Reading a nanobody interface on a Rieske domain

The surface this nanobody covers is made mostly of loops, with a few strand residues alongside. It offers exposed leucine, methionine and valine side chains, a histidine, and a loop bearing an aspartate and a glutamate. It belongs to our target, a Rieske domain-containing protein from Pseudomonadota.

The target sequence: MARHYVCDRRDIAENGMATFDLTGGASILLLRVDDQVYACDGVCPHQEVRLEDGLFDGEVLTCHQHMWQWNVATGEPVGLAECPLNVYKVDMEGEAIYVDPDMKL

The starting nanobody (VHH): QLQLVESGGGLVQPGGSLRLSCEASGFTLSDFNVYWYRQAPGKQRELVAFIITNGQKLYADSVKGRFTISRDNAKNTVYLQMNSLRPEDTAIYYCAKREEDSNPSDLYWGKGTPVTVSS

Predicted starting complex, target first:
């Protein structure tokens, strides 16, 4: 089973985000809007900075360094970003959040 | 009629300060994320700061520590306080908001206010 337990939904603030380093080396950012949780790479694909230091508005994640933006549900670039962000399938069992870093969306 | 009107630009010496204003009419600005972009001559428009509906803010690294975005809901206005200005800050500054039900790249733009930082 490649699926990792990451945290409970309640561990992520409403409209907040948190980074988790999984066994095997993947750095995963979780983002929460109401009951929905999204998962993406924890490191900006542009400049290798931590995306949790940016800003999530409930739909769009912005990296602080060059203000690249992505839709977190799809990984699609917004505005000036020149490459997609990897996003991952999230499995929820009650409050428990699981991510398989090999299951990209 | 919906409008975003920027003001407060002008000519300033390096190291100086300006406060830009973005006043909305025809809608409640605090319902929207509000963005400050700038475009220098011959360059692409770039995002320098924004404030989301819950009050959180983000700044581009190039302006962090020098620029401050703020919101005054009573005046339906967003400000950009620009301190320690440098010649590379010379640009037309645009206020924009994101349309709620549209593609995130669909922004509603103000007319722009020019800023020149020069000796």
């Amino acid at each position: 089973m490649a699926r990792h337990y990451v945290c409970d939904r309640r561990d992520i603030a409403e409209n907040g985000m948190a980074t988790f380093d999984l066994t095997g080396g993947a750095s995963i950012l979780l983002l929460r809007v109401d009951d929905q949780v999204y998962a993406c790479d924890g490191v900006c694909p542009h400049q290798e900075v931590r995306l949790e230091d940016g800003l999530f508005d409930g739909e769009v994640l912005t990296c602080h360094q060059h203000m690249w933006q992505w839709n977190v549900a799809t990984g699609e670039p917004v505005g000036l970003a020149e490459c997609p962000l990897n996003v991952y399938k999230v499995d929820m069992e009650g409050e428990a959040i699981y991510v398989d870093p090999d299951m990209k969306l | 009629q919906l409008q975003l009107v920027e003001s407060g630009g002008g000519l300033v010496q390096p190291g100086g300060s300006l406060r830009l204003s973005c006043e909305a009419s025809g809608f409640t600005l605090s319902d929207f994320n509000v963005y400050w972009y700038r475009q220098a001559p011959g360059k692409q428009r770039e995002l320098v700061a924004f404030i989301i509906t819950n009050g959180q803010k983000l700044y581009a690294d190039s302006v962090k520590g020098r620029f401050t975005i703020s919101r005054d809901n009573a005046k339906n206005t967003v400000y950009l306080q620009m301190n320690s200005l440098r010649p590379e800050d010379t640009a037309i500054y645009y206020c924009a908001k994101r349309e709620e039900d549209s593609n995130p790249s669909d922004l509603y733009w103000g007319k722009g206010t020019p800023v020149t930082v020069s000796s």

Numbering runs sequentially along each chain and follows no antibody scheme. All structures and outcomes here are computed, so each verdict comes from a model of the interface and none from an experiment.

At the start, the binder's CDR2 and nearby framework lie over target Leu55, Thr62, His64 and Met67. Binder Asn33, in CDR1, hydrogen-bonds to target Asp57, while CDR3 reaches the acidic loop and target Val60 and Val78. Each candidate is made from, and compared with, the best design so far, called the parent sequence.

What happens when p.Arg98Tyr puts an aromatic ring in the binder's CDR3?

Prediction: The candidate ranks worse. Arg98 forms salt bridges with target Asp57 and Glu59, whereas the tyrosine variant cannot be placed reliably. A neutral ring presumably cannot stand in for a positive charge beside these carboxylates.

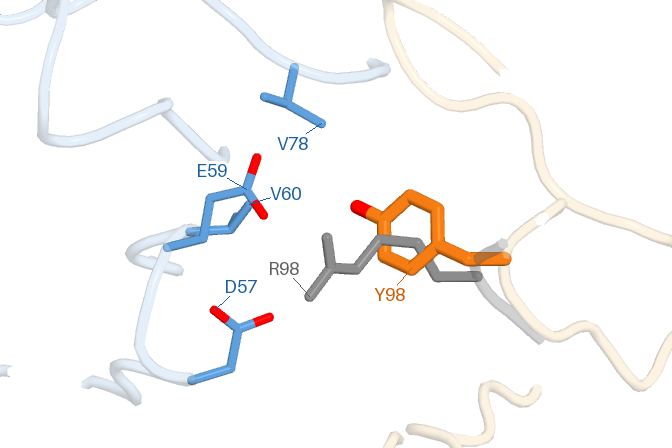
The binder's p.Arg98Tyr, laid onto the parent's pose, with the old side chain gray, the new one orange, and target Asp57, Glu59, Val60 and Val78 blue. Throughout, dashed lines are the polar contacts of just the one model drawn; a bond that most other predictions lack is treated as absent in the text.

And if p.Glu100Leu exchanges a CDR3 acid for a hydrophobic side chain?

Prediction: This is a large predicted gain, and the candidate becomes the parent sequence. Neither residue holds a steady contact with the target, but binder Ser105 gains a hydrogen bond to the backbone of target Gly79. Removing a negative charge may ease repulsion from the acidic loop, or may let CDR3 settle differently.

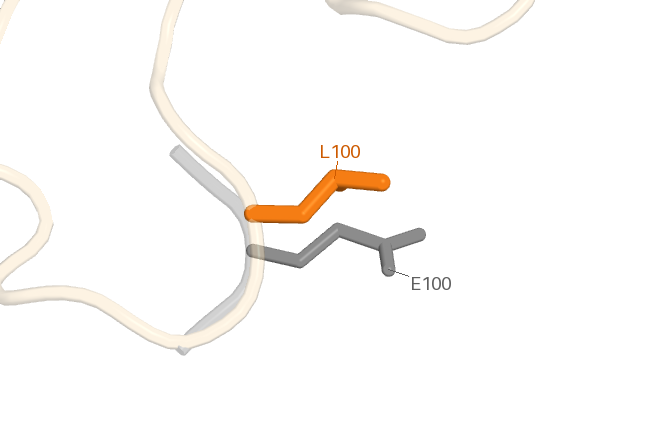
The binder's p.Glu100Leu, with no target residue near enough to draw.

How does p.Ser105Arg, further along CDR3, fare?

Prediction: It is computed to be unfavorable. Serine's hydrogen bond to the target Gly79 backbone disappears, and arginine finds no lasting partner. Its long side chain seems poorly suited to a backbone group that serine can already reach.

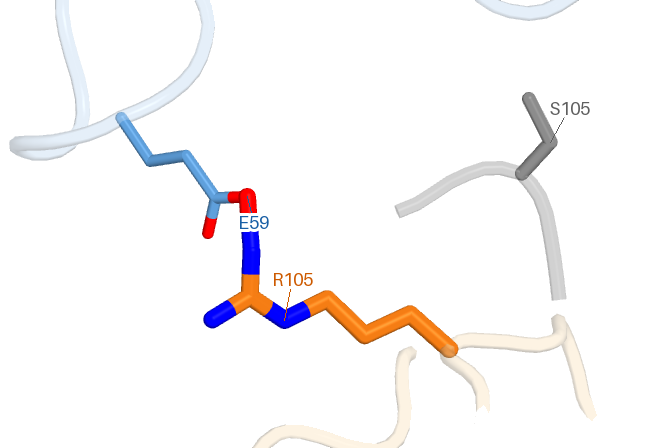
The p.Ser105Arg substitution and target Glu59, with the old binder laid onto the new pose.

What about p.Asp101Gly together with p.Ser105Asn, both in CDR3?

Prediction: The pair ranks better, and both are carried forward. Asn105 keeps the hydrogen bond to target Gly79 and also rests against target Val78. Position 101 has no stable contact before or after, though glycine removes another negative charge and frees the backbone. Either substitution could be responsible.

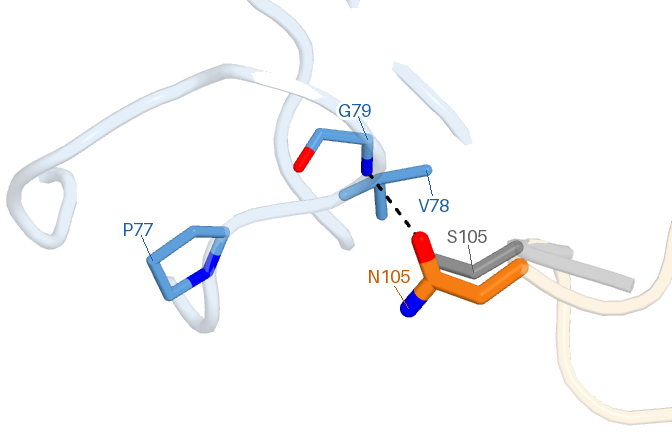
The p.Ser105Asn substitution beside target Pro77, Val78 and Gly79.

Suppose CDR2 takes larger side chains through p.Leu58Tyr and p.Tyr59Trp. What follows?

Prediction: The candidate is expected to be a far weaker binder. Leu58 nestles among target Gly54, Leu55, Thr62, His64 and Met67, while Tyr59 only grazes His64 and Met67. With the new rings, no dependable pose emerges. Crowding is a plausible cause, but we cannot assign it to either position.

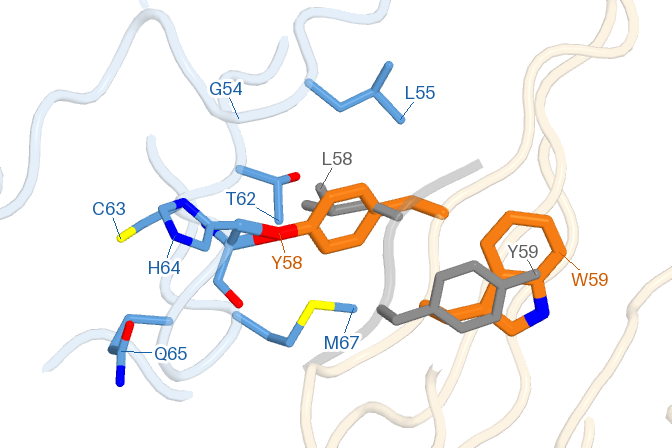
The p.Leu58Tyr and p.Tyr59Trp substitutions among target residues including Leu55, Thr62, His64 and Met67.

What does p.Ser102Gly do by removing a small CDR3 side chain?

Prediction: It brings a predicted loss. Serine has no persistent target contact, and glycine merely brushes target Glu59, so the contacts explain little. Another glycine directly after binder Gly101 may leave the loop too flexible.

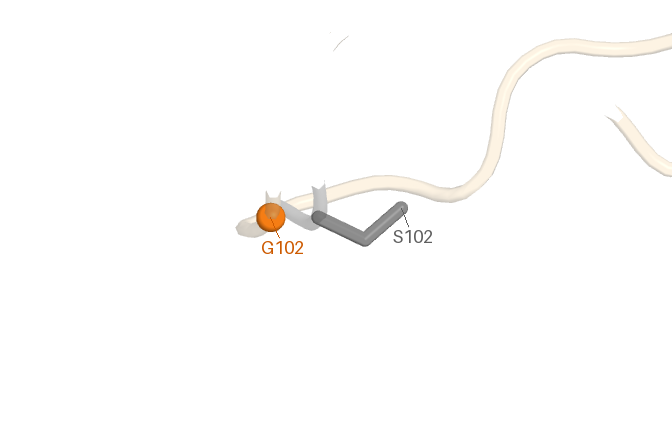
The binder's p.Ser102Gly, with no target residue in drawing range.

How does p.Asn105Leu, replacing an amide with a hydrocarbon of similar size, compare?

Prediction: It ranks worse. Leucine still lies against target Val78, but the hydrogen bond to the Gly79 backbone is gone. Arginine also loses that bond, which suggests that this CDR3 position needs a compact polar group.

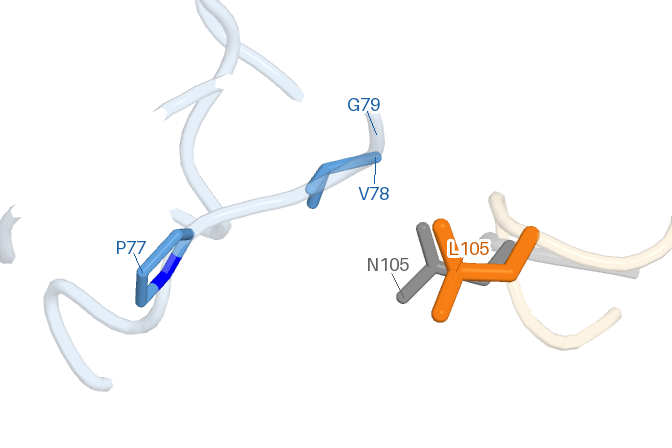
The p.Asn105Leu substitution next to target Pro77, Val78 and Gly79.

Turning to CDR1, what do you expect of p.Tyr35Ile?

Prediction: It is computed to be strongly unfavorable. Tyr35 only skims target Asp57 and Gln69, and isoleucine keeps no regular contact. Elsewhere, binder Leu100 meets target Asp57, but binder Phe50 leaves target Thr62 and Met67, and binder Asp61 loses its backbone-to-backbone hydrogen bond with target His64. The tyrosine may be bracing the binding face, a role its light contacts would not reveal.

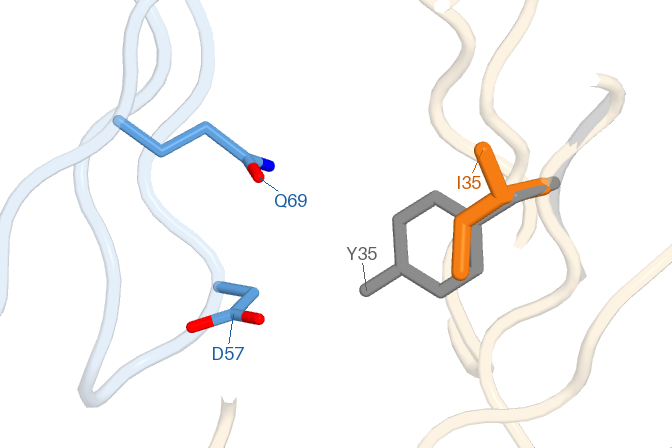
The p.Tyr35Ile substitution with target Asp57 and Gln69.

Where does p.Lys57Thr, which shortens and neutralizes a CDR2 side chain, land?

Prediction: It ranks about level, so the parent sequence stays. Lysine and threonine both make only glancing contact with target Leu55. The positive charge appears to contribute little here.

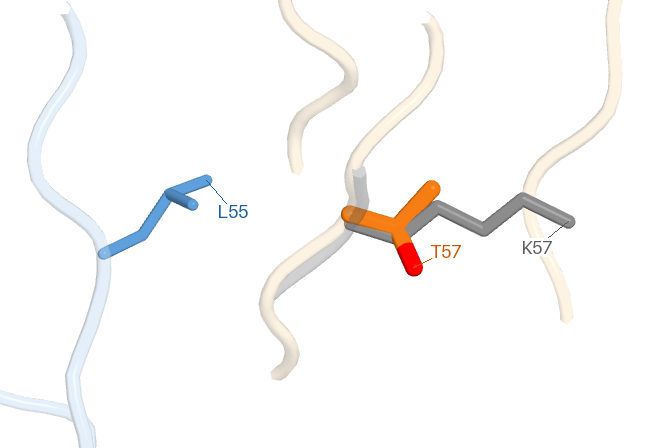
The p.Lys57Thr substitution near target Leu55.

What if p.Phe50Leu trades a CDR2 ring for a branched chain?

Prediction: The ranking is essentially unchanged, and Phe50 is retained. Phenylalanine covers target Leu55, Thr62 and Met67, while leucine keeps only Leu55. A sizeable hydrophobic group against Leu55 may be enough at this position.

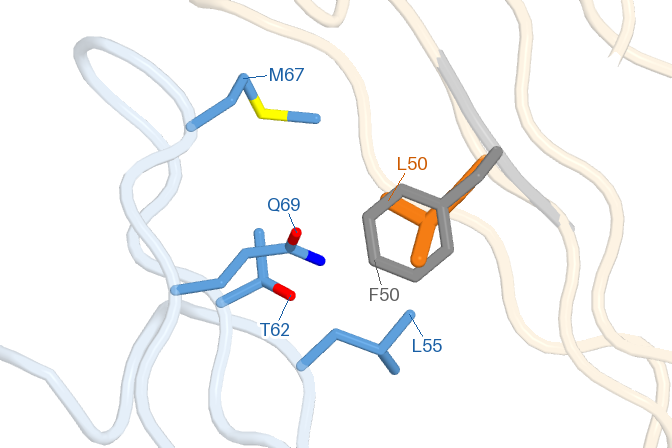
The p.Phe50Leu substitution facing target Leu55, Thr62, Met67 and Gln69.

Staying in CDR2, how does the interface respond to p.Leu58Thr?

Prediction: A large predicted loss results. Threonine still meets target Leu55 and Met67 but gives up leucine's contacts with Gly54, Thr62 and His64. Being shorter and partly polar, it probably fills this space poorly.

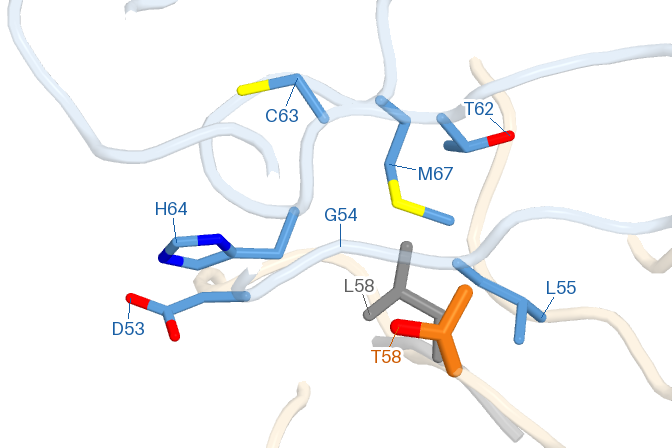
The p.Leu58Thr substitution amid target residues including Gly54, Leu55, Thr62, His64 and Met67.

What comes of p.Lys57Ile, one position away?

Prediction: It is computed to be favorable, and Ile57 joins the parent sequence. Like lysine, isoleucine only brushes target Leu55, so the contacts do not account for the gain. Charge removal and beta-branching seem insufficient, since threonine offers both without benefit. Isoleucine's greater hydrophobic bulk might help to steady CDR2.

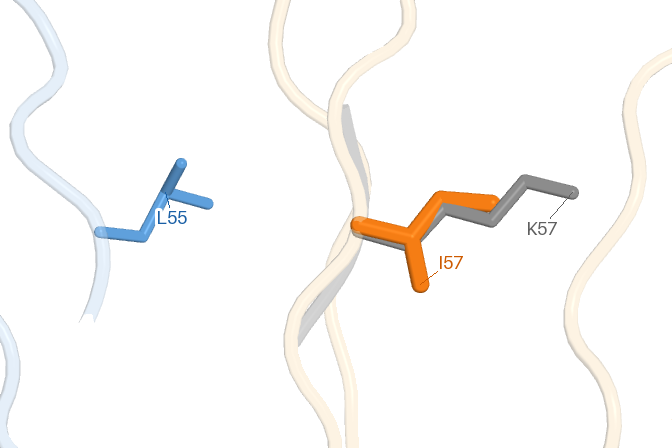
The p.Lys57Ile substitution near target Leu55.

And when p.Leu58Gly removes the neighboring side chain altogether?

Prediction: The candidate ranks far worse. Leucine's broad packing shrinks to a faint touch on target Leu55. Binder Ile52 and Gln56 also come away from Leu55, and the backbone hydrogen bond between binder Asp61 and target His64 is lost. Leu58 appears to seat the surrounding residues as well as itself.

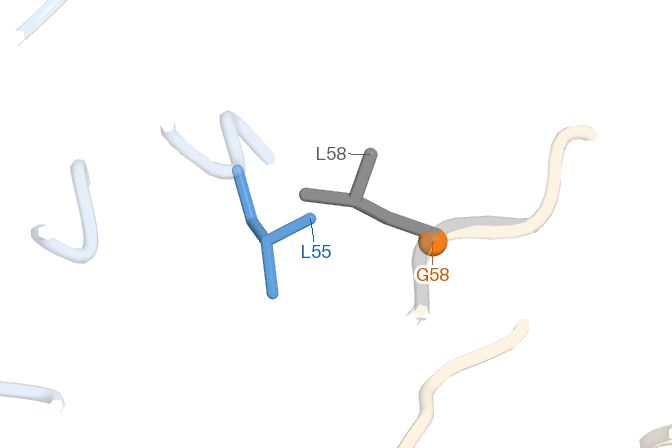
The p.Leu58Gly substitution and target Leu55, with the old binder laid onto the new pose.

What is the effect of p.Ser102Thr, an extra methyl group in CDR3?

Prediction: There is no appreciable change in rank, and Ser102 stays. In the current parent sequence, serine lightly touches target Glu59, and threonine does likewise. Binder Leu100 gains packing against target Asp57 and Glu59, so additional contacts need not mean a better design.

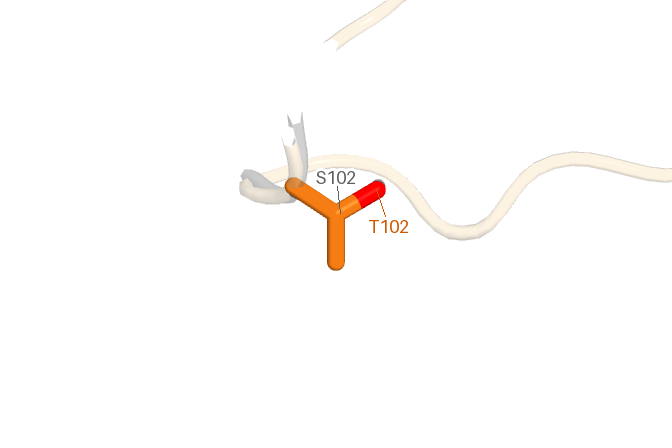
The binder's p.Ser102Thr, with no target residue close enough to appear.

How does p.Leu58Met, which offers a flexible hydrophobic chain, perform?

Prediction: We should expect a weaker binder. Methionine reaches the same target residues as leucine, and binder Leu100 gains contact with target Glu59. However, binder Asp61 loses both its hydrogen bonding and its packing with target His64. The longer, unbranched chain may fill the site in a way that displaces the adjacent framework.

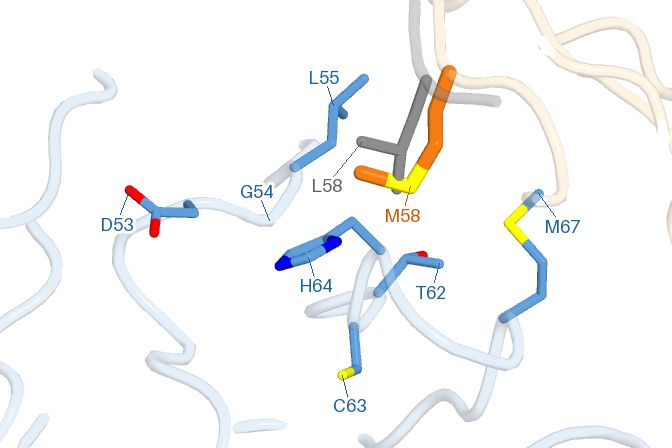
The p.Leu58Met substitution amid target residues including Gly54, Leu55, Thr62, His64 and Met67.

What if p.Tyr35Asn in CDR1 accompanies p.Gly101Tyr in CDR3?

Prediction: Together they are computed to be highly unfavorable. Tyr35's light contacts with target Asp57 and Gln69 vanish, as does the backbone hydrogen bond that Gly101 makes to target Glu59 in this parent sequence. Neither replacement engages the target consistently. Binder Tyr37 picks up target Leu80, and binder Arg98 picks up Val60 and Val78. Meanwhile, binder Leu58 loses target Gly54, binder Ala60 loses Met67, and binder Asp61 loses its backbone bond to His64. The binder seems to shift, and either substitution could contribute.

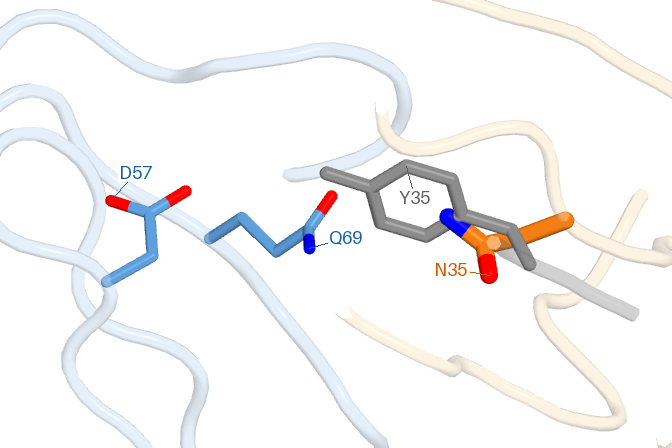
The p.Tyr35Asn substitution with target Asp57 and Gln69.

Consider p.Phe50Val in CDR2 with p.Leu100Ile in CDR3. Which way does the ranking go?

Prediction: This candidate ranks worse. Val50 keeps target Leu55 but loses Thr62 and Met67. Ile100 settles against target Asp57, where leucine only grazes Asp57 and Glu59. Leucine at position 50 sheds the same contacts without penalty, so their loss alone is a poor explanation. Valine may be too small, or isoleucine may reshape CDR3.

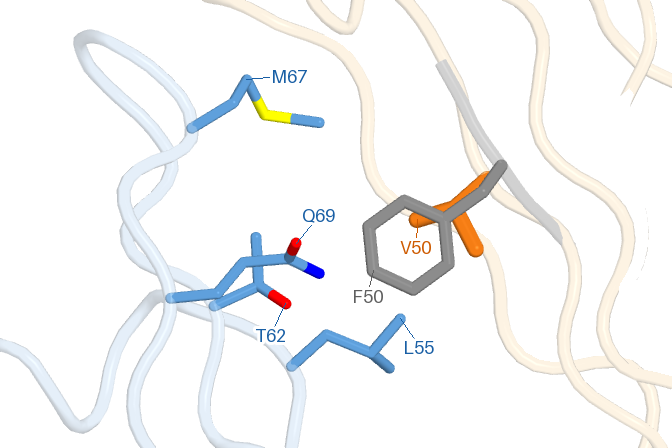
The p.Phe50Val substitution facing target Leu55, Thr62, Met67 and Gln69.

What of p.Phe32Tyr, adding a hydroxyl in CDR1, with p.Glu99Lys, reversing a charge in CDR3?

Prediction: The pair is computed to be about neutral, and neither is kept. Neither position has a sustained target contact before or after, although binder Leu100 gains packing with target Asp57 and Glu59. Making CDR3 more positive is apparently no guarantee of improvement.

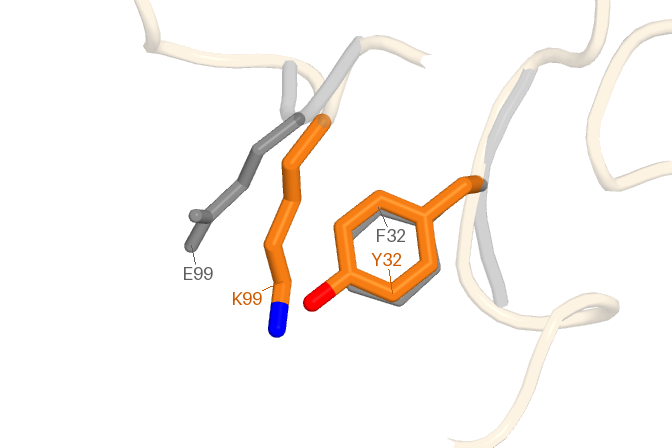
The binder's p.Phe32Tyr and p.Glu99Lys, with no target residue near enough to show.

How does a short polar side chain do in CDR3 with p.Arg98Asn?

Prediction: The result is a predicted loss. The salt bridges to target Asp57 and Glu59 disappear, and asparagine establishes nothing steady in their place. Taken with the tyrosine result, this suggests that arginine's combination of charge and reach is what suits the site.

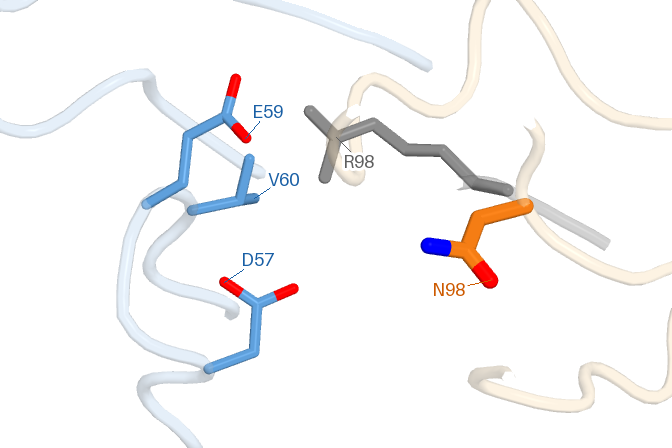
The p.Arg98Asn substitution beside target Asp57, Glu59 and Val60.

The best design overall carries p.Lys57Ile, p.Glu100Leu, p.Asp101Gly and p.Ser105Asn. It ranks far better than the start, and its interface is predicted with confidence.

Its sequence: QLQLVESGGGLVQPGGSLRLSCEASGFTLSDFNVYWYRQAPGKQRELVAFIITNGQILYADSVKGRFTISRDNAKNTVYLQMNSLRPEDTAIYYCAKRELGSNPNDLYWGKGTPVTVSS

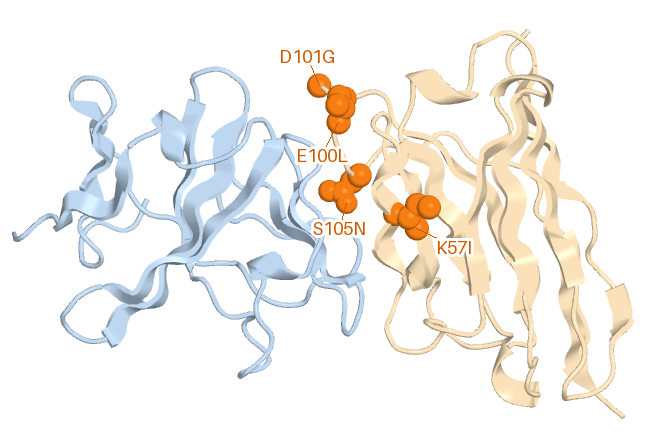
The whole final complex, with the target pale blue, the binder pale orange, and side chains that differ from the start as orange spheres.

So what does this target want from a binder? On the patch around target Leu55, Thr62 and Met67, the predictions favor leucine at binder position 58, where even methionine falls short. Binder Leu47, Ile52, Gln56 and Ala60 complete the packing, along with phenylalanine or leucine at 50, and Asp61 hydrogen-bonds to target His64. Binder Tyr35 and Ile57 are favored despite their slight contact.

At target Asp57 and Glu59, the predictions favor the long, positive side chain of binder Arg98, accompanied by hydrogen bonds from Asn33 and the Gly101 backbone, with leucine preferred over glutamate at 100. Binder Pro104 covers target Val60 and Val78, and position 105 does best with a compact polar residue, such as asparagine, that can bond to the target Gly79 backbone. In the binder, the predictions argue against shrinking Leu58, enlarging positions 58 and 59 together, replacing Tyr35 with a smaller residue, neutralizing Arg98, placing glycine at 102, or giving up the hydrogen bond at 105.